# A nanobody against a DUF2500 family protein, mutation by mutation

The starting design is a nanobody that sits on the β-strands of a DUF2500 family protein from Bacillota, with its CDR3 running alongside one of them.

Target: MKKEEAIIRVEATLVNKQTANYNAVEGLEDPMEMYELDFEANGKIVSFEVSIFEYQVVEVGMKGLLVYKGVDLISFGNWIKDFKMK

Starting nanobody: QWQLVESGGGLVQAGGSLRLSCTASGFTSPIDIMAWYRQTAGNEREWVAFITSSGSTVYAKSVKGRFTISRDNAKNTVYLQMNSLKPEDTAVYYCATYLKPEGHVTEPHWGQGTPVTVSS

Backbone model:
């Protein structure tokens, strides 16, 4: 079965951001931190694991165009931008 | 089965106040986020306020400073205190709950709605 994912563009509001810790491998000294953003769009909450850089540039309450493909966040407003150059 | 029971709507004069309540019961998973939406005739349902299980809140610009969302986790109840009401606040208000995510997208559970009419 071939996997096809469309690029979705929707106006969204960041309604929650959180960190989560979990151990990927038993015996690690420190848990691995994960950064999550939760957006409200059209009554639904759409959630993404993001880098600390993306996590740090947004605040709850920001509203803008959310662009994503499957589970991958592409851009959000003017705060998270598509990296073409780097 | 799960149930959302809304109350507190009605008719009120401009400048007045109302307090909406919504009690959740019968859910098999923990409720993560509770919210209020509203809908006017001919328009899509719009987001009004969000509250997380930790108590963090977010408000739509049109209601910030006038409405306060709050939550009693022990009772699975969300409230919306609506002050300084304007005729533009006239709408059907819907309670929404979001369970802990089981995946990338979380669909809400909706209440039946409670009408609020603000007369001039």
């Amino acid at each position: 079965m071939k996997k096809e994912e469309a690029i979705i563009r929707v106006e969204a509001t960041l309604v929650n951001k959180q960190t989560a810790n979990y151990n990927a491998v038993e015996g690690l000294e420190d848990p691995m931190e994960m950064y999550e953003l939760d957006f409200e769009a059209n009554g639904k909450i759409v959630s993404f694991e993001v880098s600390i850089f993306e996590y740090q540039v947004v605040e709850v309450g920001m509203k803008g165009l959310l662009v994503y493909k499957g589970v991958d966040l592409i851009s959000f407003g003017n705060w998270i931008k598509d990296f073409k150059m780097k | 089965q799960w149930q959302l029971v809304e109350s507190g709507g009605g008719l009120v004069q401009a400048g007045g106040s109302l307090r909406l309540s919504c009690t959740a019961s019968g859910f098999t998973s923990p409720i993560d986020i509770m919210a209020w939406y509203r809908q006017t005739a001919g328009n899509e349902r719009e987001w009004v306020a969000f509250i997380t299980s930790s108590g963090s809140t977010v408000y739509a610009k049109s209601v910030k400073g006038r409405f306060t969302i709050s939550r009693d986790n022990a009772k699975n109840t969300v409230y919306l205190q609506m002050n300084s009401l304007k005729p533009e606040d006239t709408a059907v208000y819907y309670c929404a709950t979001y369970l802990k995510p089981e995946g990338h997208v979380t669909e809400p559970h909706w209440g039946q709605g409670t009408p609020v009419t603000v007369s001039s």

Numbering is sequential along each chain. In CDR3, His104 and Thr106 pair backbone to backbone with the target's Ser47 and Ile45, and Glu107 forms a salt bridge with its Lys44. Framework Tyr37 hydrogen-bonds to target Glu40, while CDR2 covers the patch around target Val15.

The structures and binding outcomes here all come from a model, and none has been measured. Each step makes one mutation in the reference, the best nanobody so far, and is judged against it.

## Tyrosine 98 to arginine

Tyr98 in CDR3 lies across the target's Gly43, Lys44 and Ile45 and hydrogen-bonds to the Gly43 backbone. With arginine, predicted binding is much weaker. No reliable pose emerges, perhaps because a positive charge is unwelcome beside target Lys44.

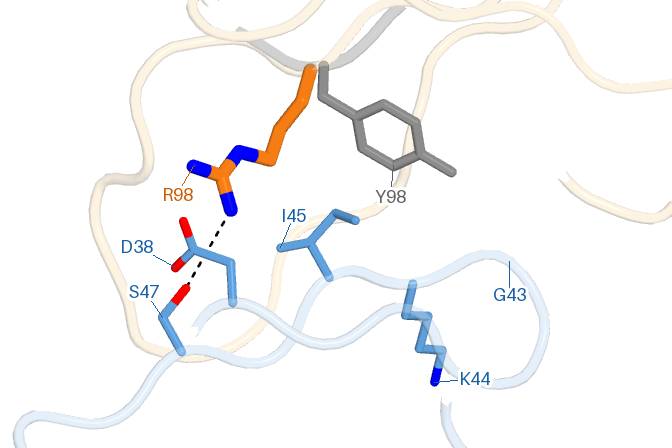
Tyrosine 98 (gray) to arginine (orange), with target residues in blue, including Gly43, Lys44 and Ile45. These views use one predicted model apiece and draw its polar contacts as dashes; some don't hold up in repeat predictions, and the text doesn't count them.

## Valine 105 to glutamate

Val105 in CDR3 rests against target Lys44. Glutamate reduces predicted binding. It forms a salt bridge with that lysine and touches target Val46, but the nanobody's Tyr98 and His104 lose contact with target Lys44 and Gly70, respectively. Those losses may outweigh the new ion pair.

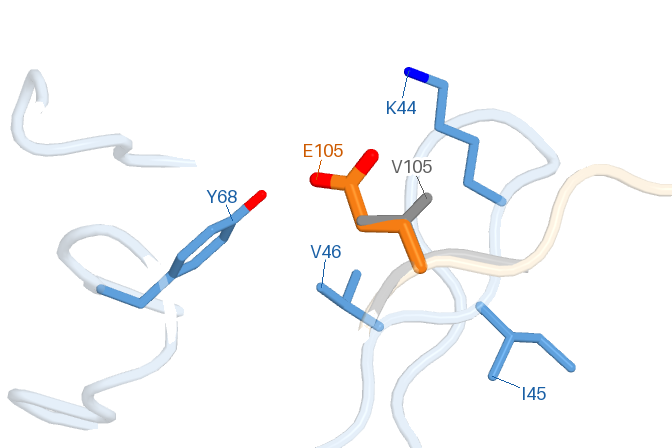
Valine 105 to glutamate, near target Lys44 and Val46.

## Histidine 104 to threonine

His104 touches the target's Val46, Phe48, Gly70 and Val71, and hydrogen-bonds to its backbone at Ser47 and Gly70. Predicted binding is improved with threonine, and this variant becomes the reference.

Thr104 keeps only the backbone pairing with target Ser47 and the packing against Phe48, while nanobody Asp32 now sits near the like-charged target Asp38. The contacts alone do not explain the gain, but threonine favors extended backbones and may steady the paired strand.

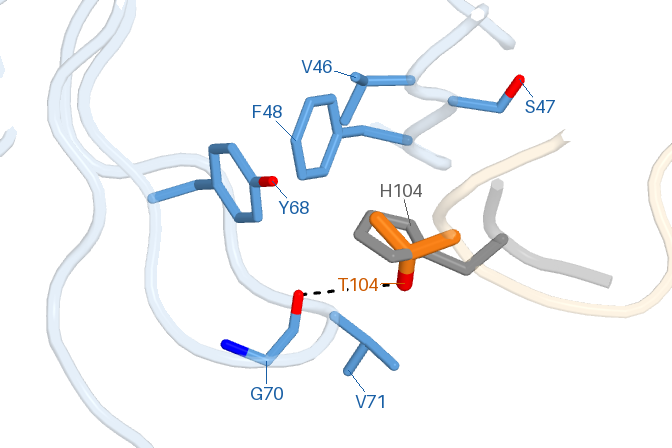
Histidine 104 to threonine, among target Ser47, Phe48, Gly70 and Val71.

## Tyrosine 98 to tryptophan

Tyr98 still spans target Gly43 to Ile45, and this step enlarges its ring. The variant is expected to be a weaker binder. Trp98 touches only target Ile45 and lacks the Gly43 hydrogen bond, suggesting that aromatic character alone is insufficient.

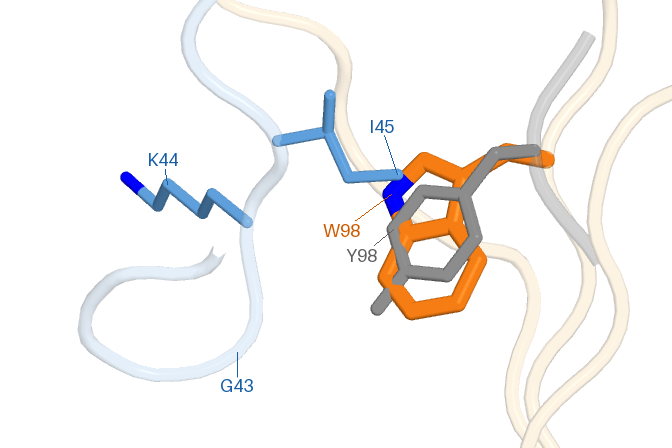
Tyrosine 98 to tryptophan, beside target Gly43, Lys44 and Ile45.

## Threonine 106 to proline

Thr106 pairs with the backbone of target Ile45. Proline sharply reduces predicted binding, and the nanobody cannot be placed with confidence. Proline has no amide hydrogen and restricts the backbone, so it probably disrupts the pairing.

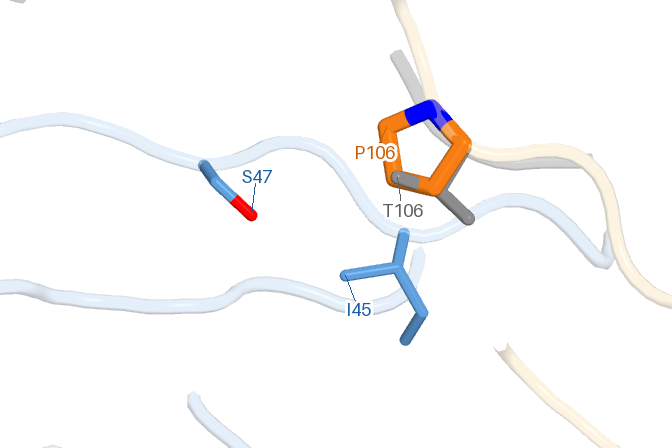
Threonine 106 to proline, laid onto the reference pose, with target Ile45 and Ser47.

## Proline 101 to leucine

Pro101 in CDR3 leans on target Ser47 in the reference. Leucine is expected to hurt badly. It finds no lasting target contact, although nanobody Phe50 picks up target Ile45. The proline ring may be holding the loop in shape.

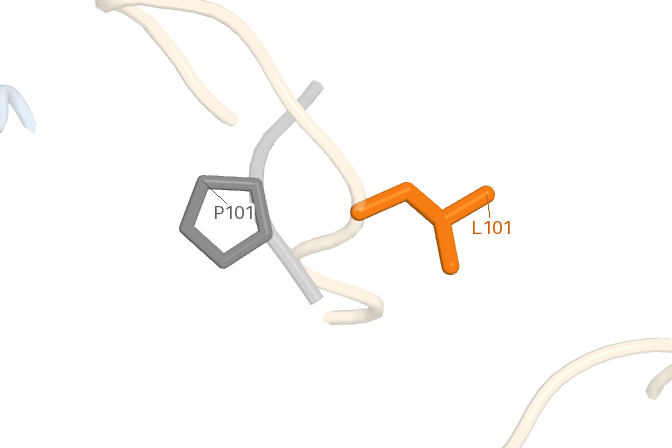
Proline 101 to leucine, with the reference laid onto the new pose and no target residue near enough to draw.

## Threonine 104 to glycine

Thr104 pairs with target Ser47 and packs against Phe48. With glycine, predicted binding is far weaker. The backbone bond survives but the Phe48 contact goes, and new contacts from nanobody Ile33 and Val105 to target Ile45 and Val46 do not compensate. Lost packing and added flexibility are both plausible causes.

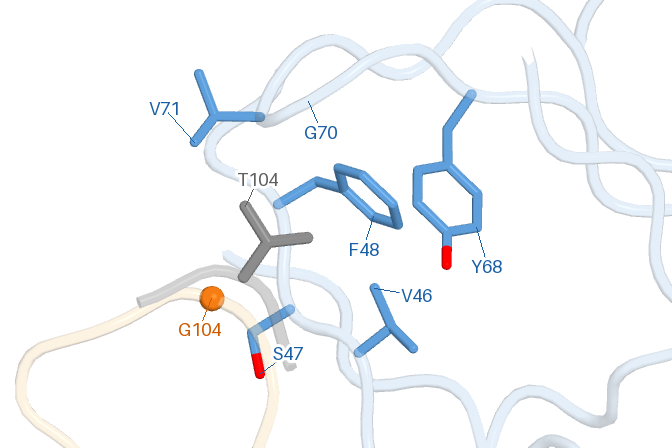
Threonine 104 to glycine, next to target Ser47 and Phe48.

## Tyrosine 98 to glutamine

Here a flexible amide replaces the ring lying over target Gly43, Lys44 and Ile45. Predicted binding is greatly reduced, and no convincing complex forms in the model. Glutamine can donate hydrogen bonds, but presumably cannot supply the ring's packing surface.

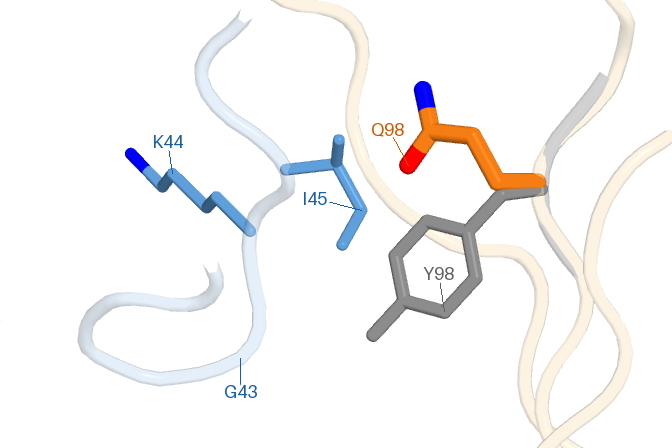
Tyrosine 98 to glutamine, laid onto the reference pose, with target Gly43, Lys44 and Ile45.

## Valine 105 to phenylalanine

Val105 contacts target Lys44 from between the backbone-paired positions of CDR3. The phenylalanine variant is expected to be a much weaker binder. Its placement is uncertain, so I can only suggest that the ring crowds the paired strands.

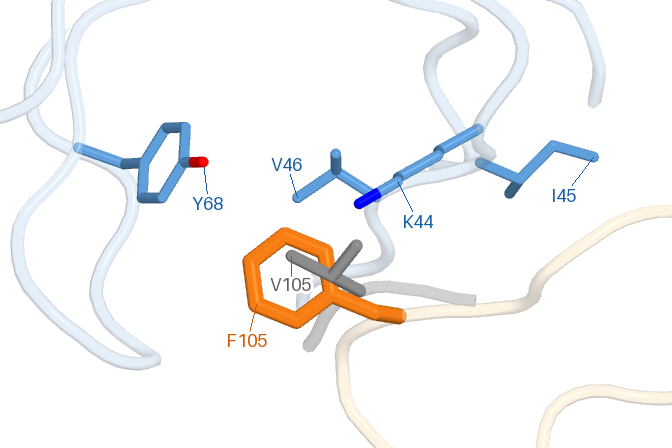
Valine 105 to phenylalanine, near target Lys44, Val46 and Tyr68.

## Threonine 57 to serine

Thr57 in CDR2 just grazes target Val60. Predicted binding is essentially unchanged with serine, and the reference keeps threonine. Ser57 has no consistent target contact, while nanobody Phe50 gains one with target Ile45. The missing methyl group apparently matters little.

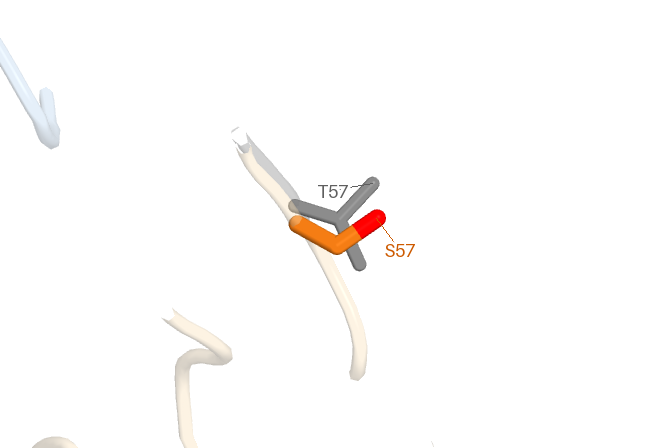
Threonine 57 to serine, with no target residue near enough to draw.

## Threonine 106 to serine

The same substitution now falls on Thr106, the backbone partner of target Ile45. Predicted binding is much weaker. The pairing persists, and nanobody Asp32 is no longer close to target Asp38, so the contacts offer no explanation. Threonine's β-branch may help keep this stretch extended.

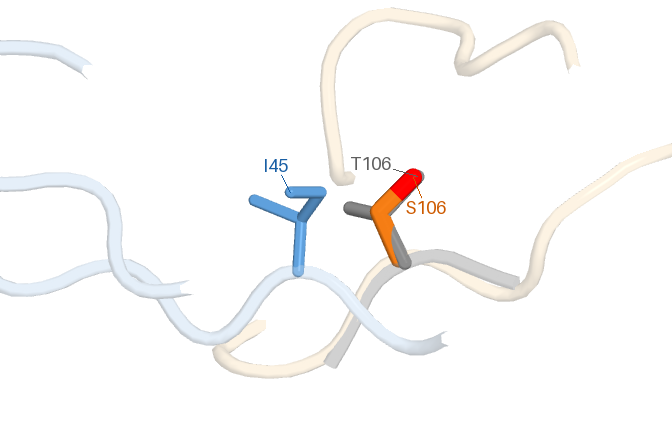
Threonine 106 to serine, beside target Ile45.

## Threonine 104 to isoleucine

Thr104, against target Ser47 and Phe48, gives way to a larger, nonpolar side chain. This mutation is expected to hurt. Ile104 retains the backbone bond but trades target Phe48 for Tyr68 and Val71. Since isoleucine is also β-branched, threonine's size or hydroxyl probably matters too.

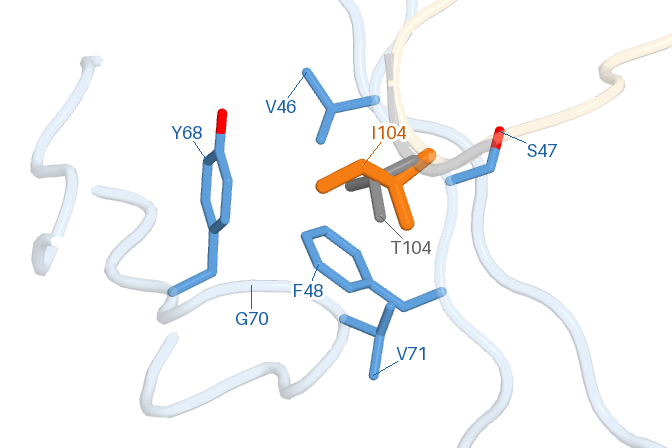
Threonine 104 to isoleucine, among target Phe48, Tyr68 and Val71.

## Tyrosine 98 to valine

Tyr98 reaches across target Ile45 and Lys44 to Gly43. Shortening it to valine reduces predicted binding. Val98 holds only target Ile45, which nanobody Phe50 now touches as well. As with tryptophan, retained nonpolar packing may explain why the cost is smaller than with arginine or glutamine.

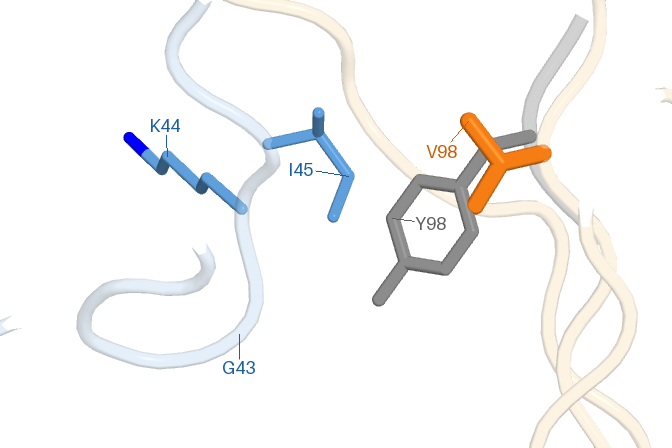
Tyrosine 98 to valine, with target Gly43, Lys44 and Ile45.

## Proline 101 to histidine

Pro101 sits against target Ser47, and with histidine in its place predicted binding is weaker. His101 makes no stable target contact, though nanobody Phe50 again reaches target Ile45. As with leucine, losing proline's contact and rigidity is the likely cost.

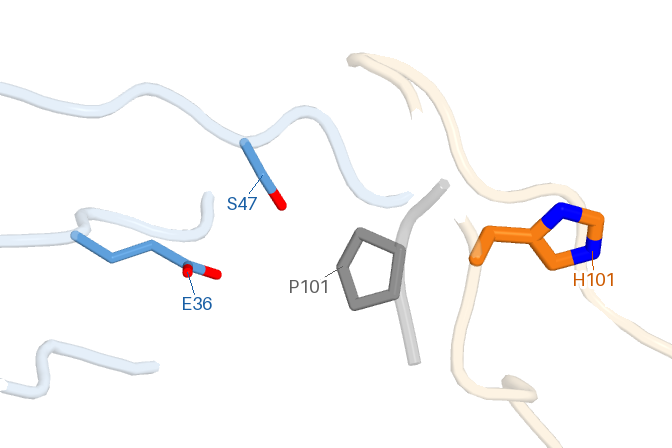
Proline 101 to histidine, with target Glu36 and Ser47.

## Phenylalanine 50 to histidine

Phe50 in CDR2 covers target Val15 and Glu40. Histidine is expected to make a weaker binder. It touches the same residues, so the difference may lie in how poorly a smaller, more polar ring buries the target's valine.

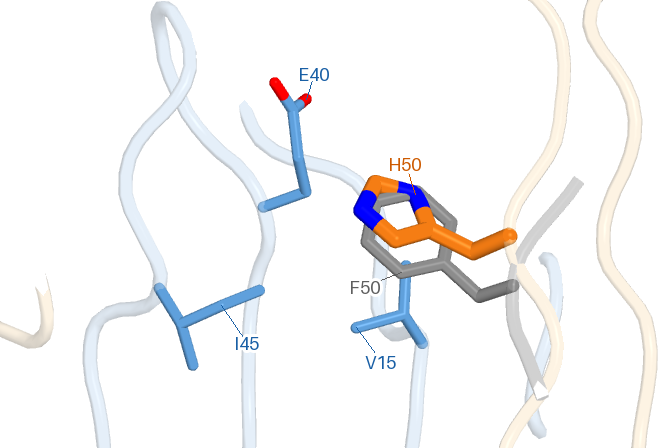
Phenylalanine 50 to histidine, near target Val15, Glu40 and Ile45.

## Valine 58 to tyrosine

Val58 in CDR2 meets the hydrophobic patch of target Val15 and Val60. Predicted binding is greatly reduced with tyrosine. The ring touches both valines, but nanobody Thr52 loses target Asn16 while Phe50 gains target Ile45, suggesting that the bulk shifts CDR2.

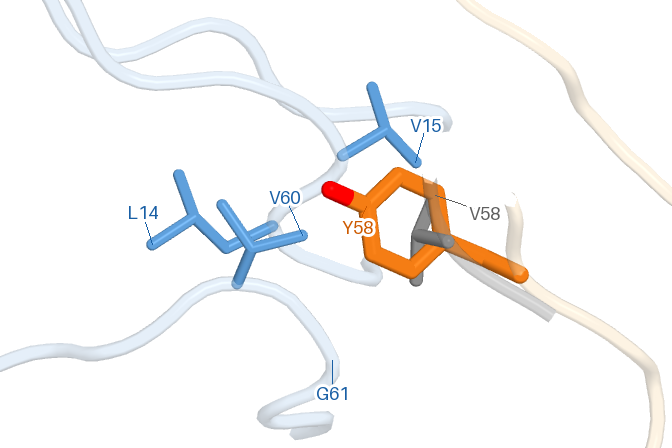
Valine 58 to tyrosine, beside target Val15 and Val60.

## Valine 58 to leucine

Val58, on target Val15 and Val60, now grows by one carbon. Predicted binding is stronger, and the mutation is carried forward. Leu58 keeps both valines and reaches target Gly61, although nanobody Trp47 loses a contact with target Glu40. Leucine probably fills the patch better without tyrosine's rigid bulk.

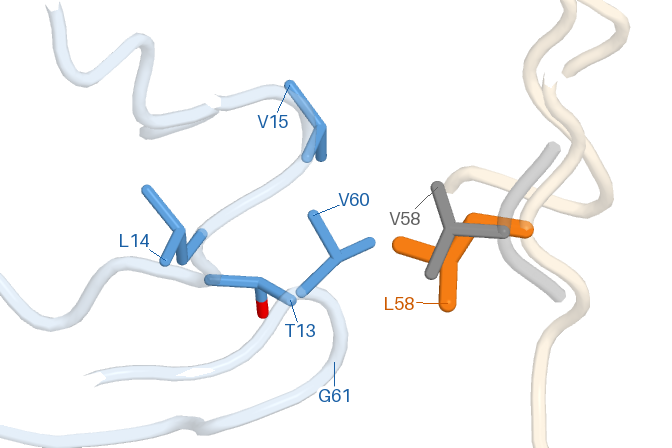
Valine 58 to leucine, with target Val15, Val60 and Gly61.

## The design with Thr104 and Leu58

The best design combines histidine 104 to threonine with valine 58 to leucine. Its predicted binding is much stronger than that of the starting nanobody, and its interface is modelled with confidence.

Final nanobody: QWQLVESGGGLVQAGGSLRLSCTASGFTSPIDIMAWYRQTAGNEREWVAFITSSGSTLYAKSVKGRFTISRDNAKNTVYLQMNSLKPEDTAVYYCATYLKPEGTVTEPHWGQGTPVTVSS

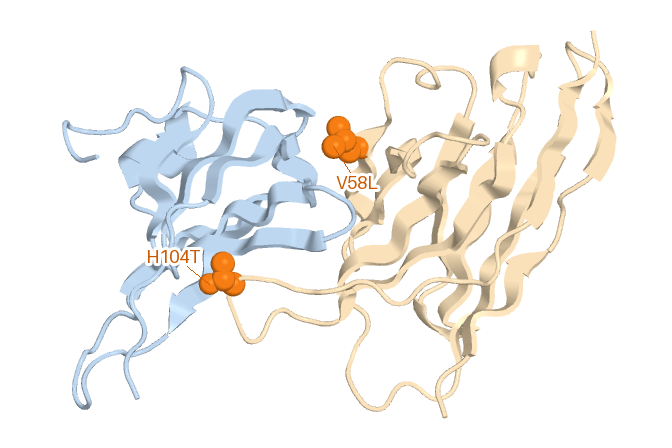
The final complex, with the target pale blue, the nanobody pale orange, and its Leu58 and Thr104 side chains as orange spheres.

## What this target wants from a binder

The predictions favor a CDR3 that pairs with the target's backbone at Ile45 and Ser47, using compact β-branched residues: Thr104, Val105 and Thr106. They also favor Pro101 in the loop, and Tyr98, which combines packing with a hydrogen bond to target Gly43. Around target Val15 and Val60 they prefer nonpolar side chains, aromatic at binder position 50 and medium-sized aliphatic at 58. The binder's Tyr37 and Glu107 keep their polar contacts with target Glu40 and Lys44, though neither is tested by mutation.

In the binder, the predictions disfavor large rings at 58 or 105, histidine at 50, and glycine, proline or serine where tried in the paired strand. Extra contacts are no guarantee either: Glu105 with its salt bridge and His104 with its wider reach both give weaker predicted binding than the smaller valine and threonine.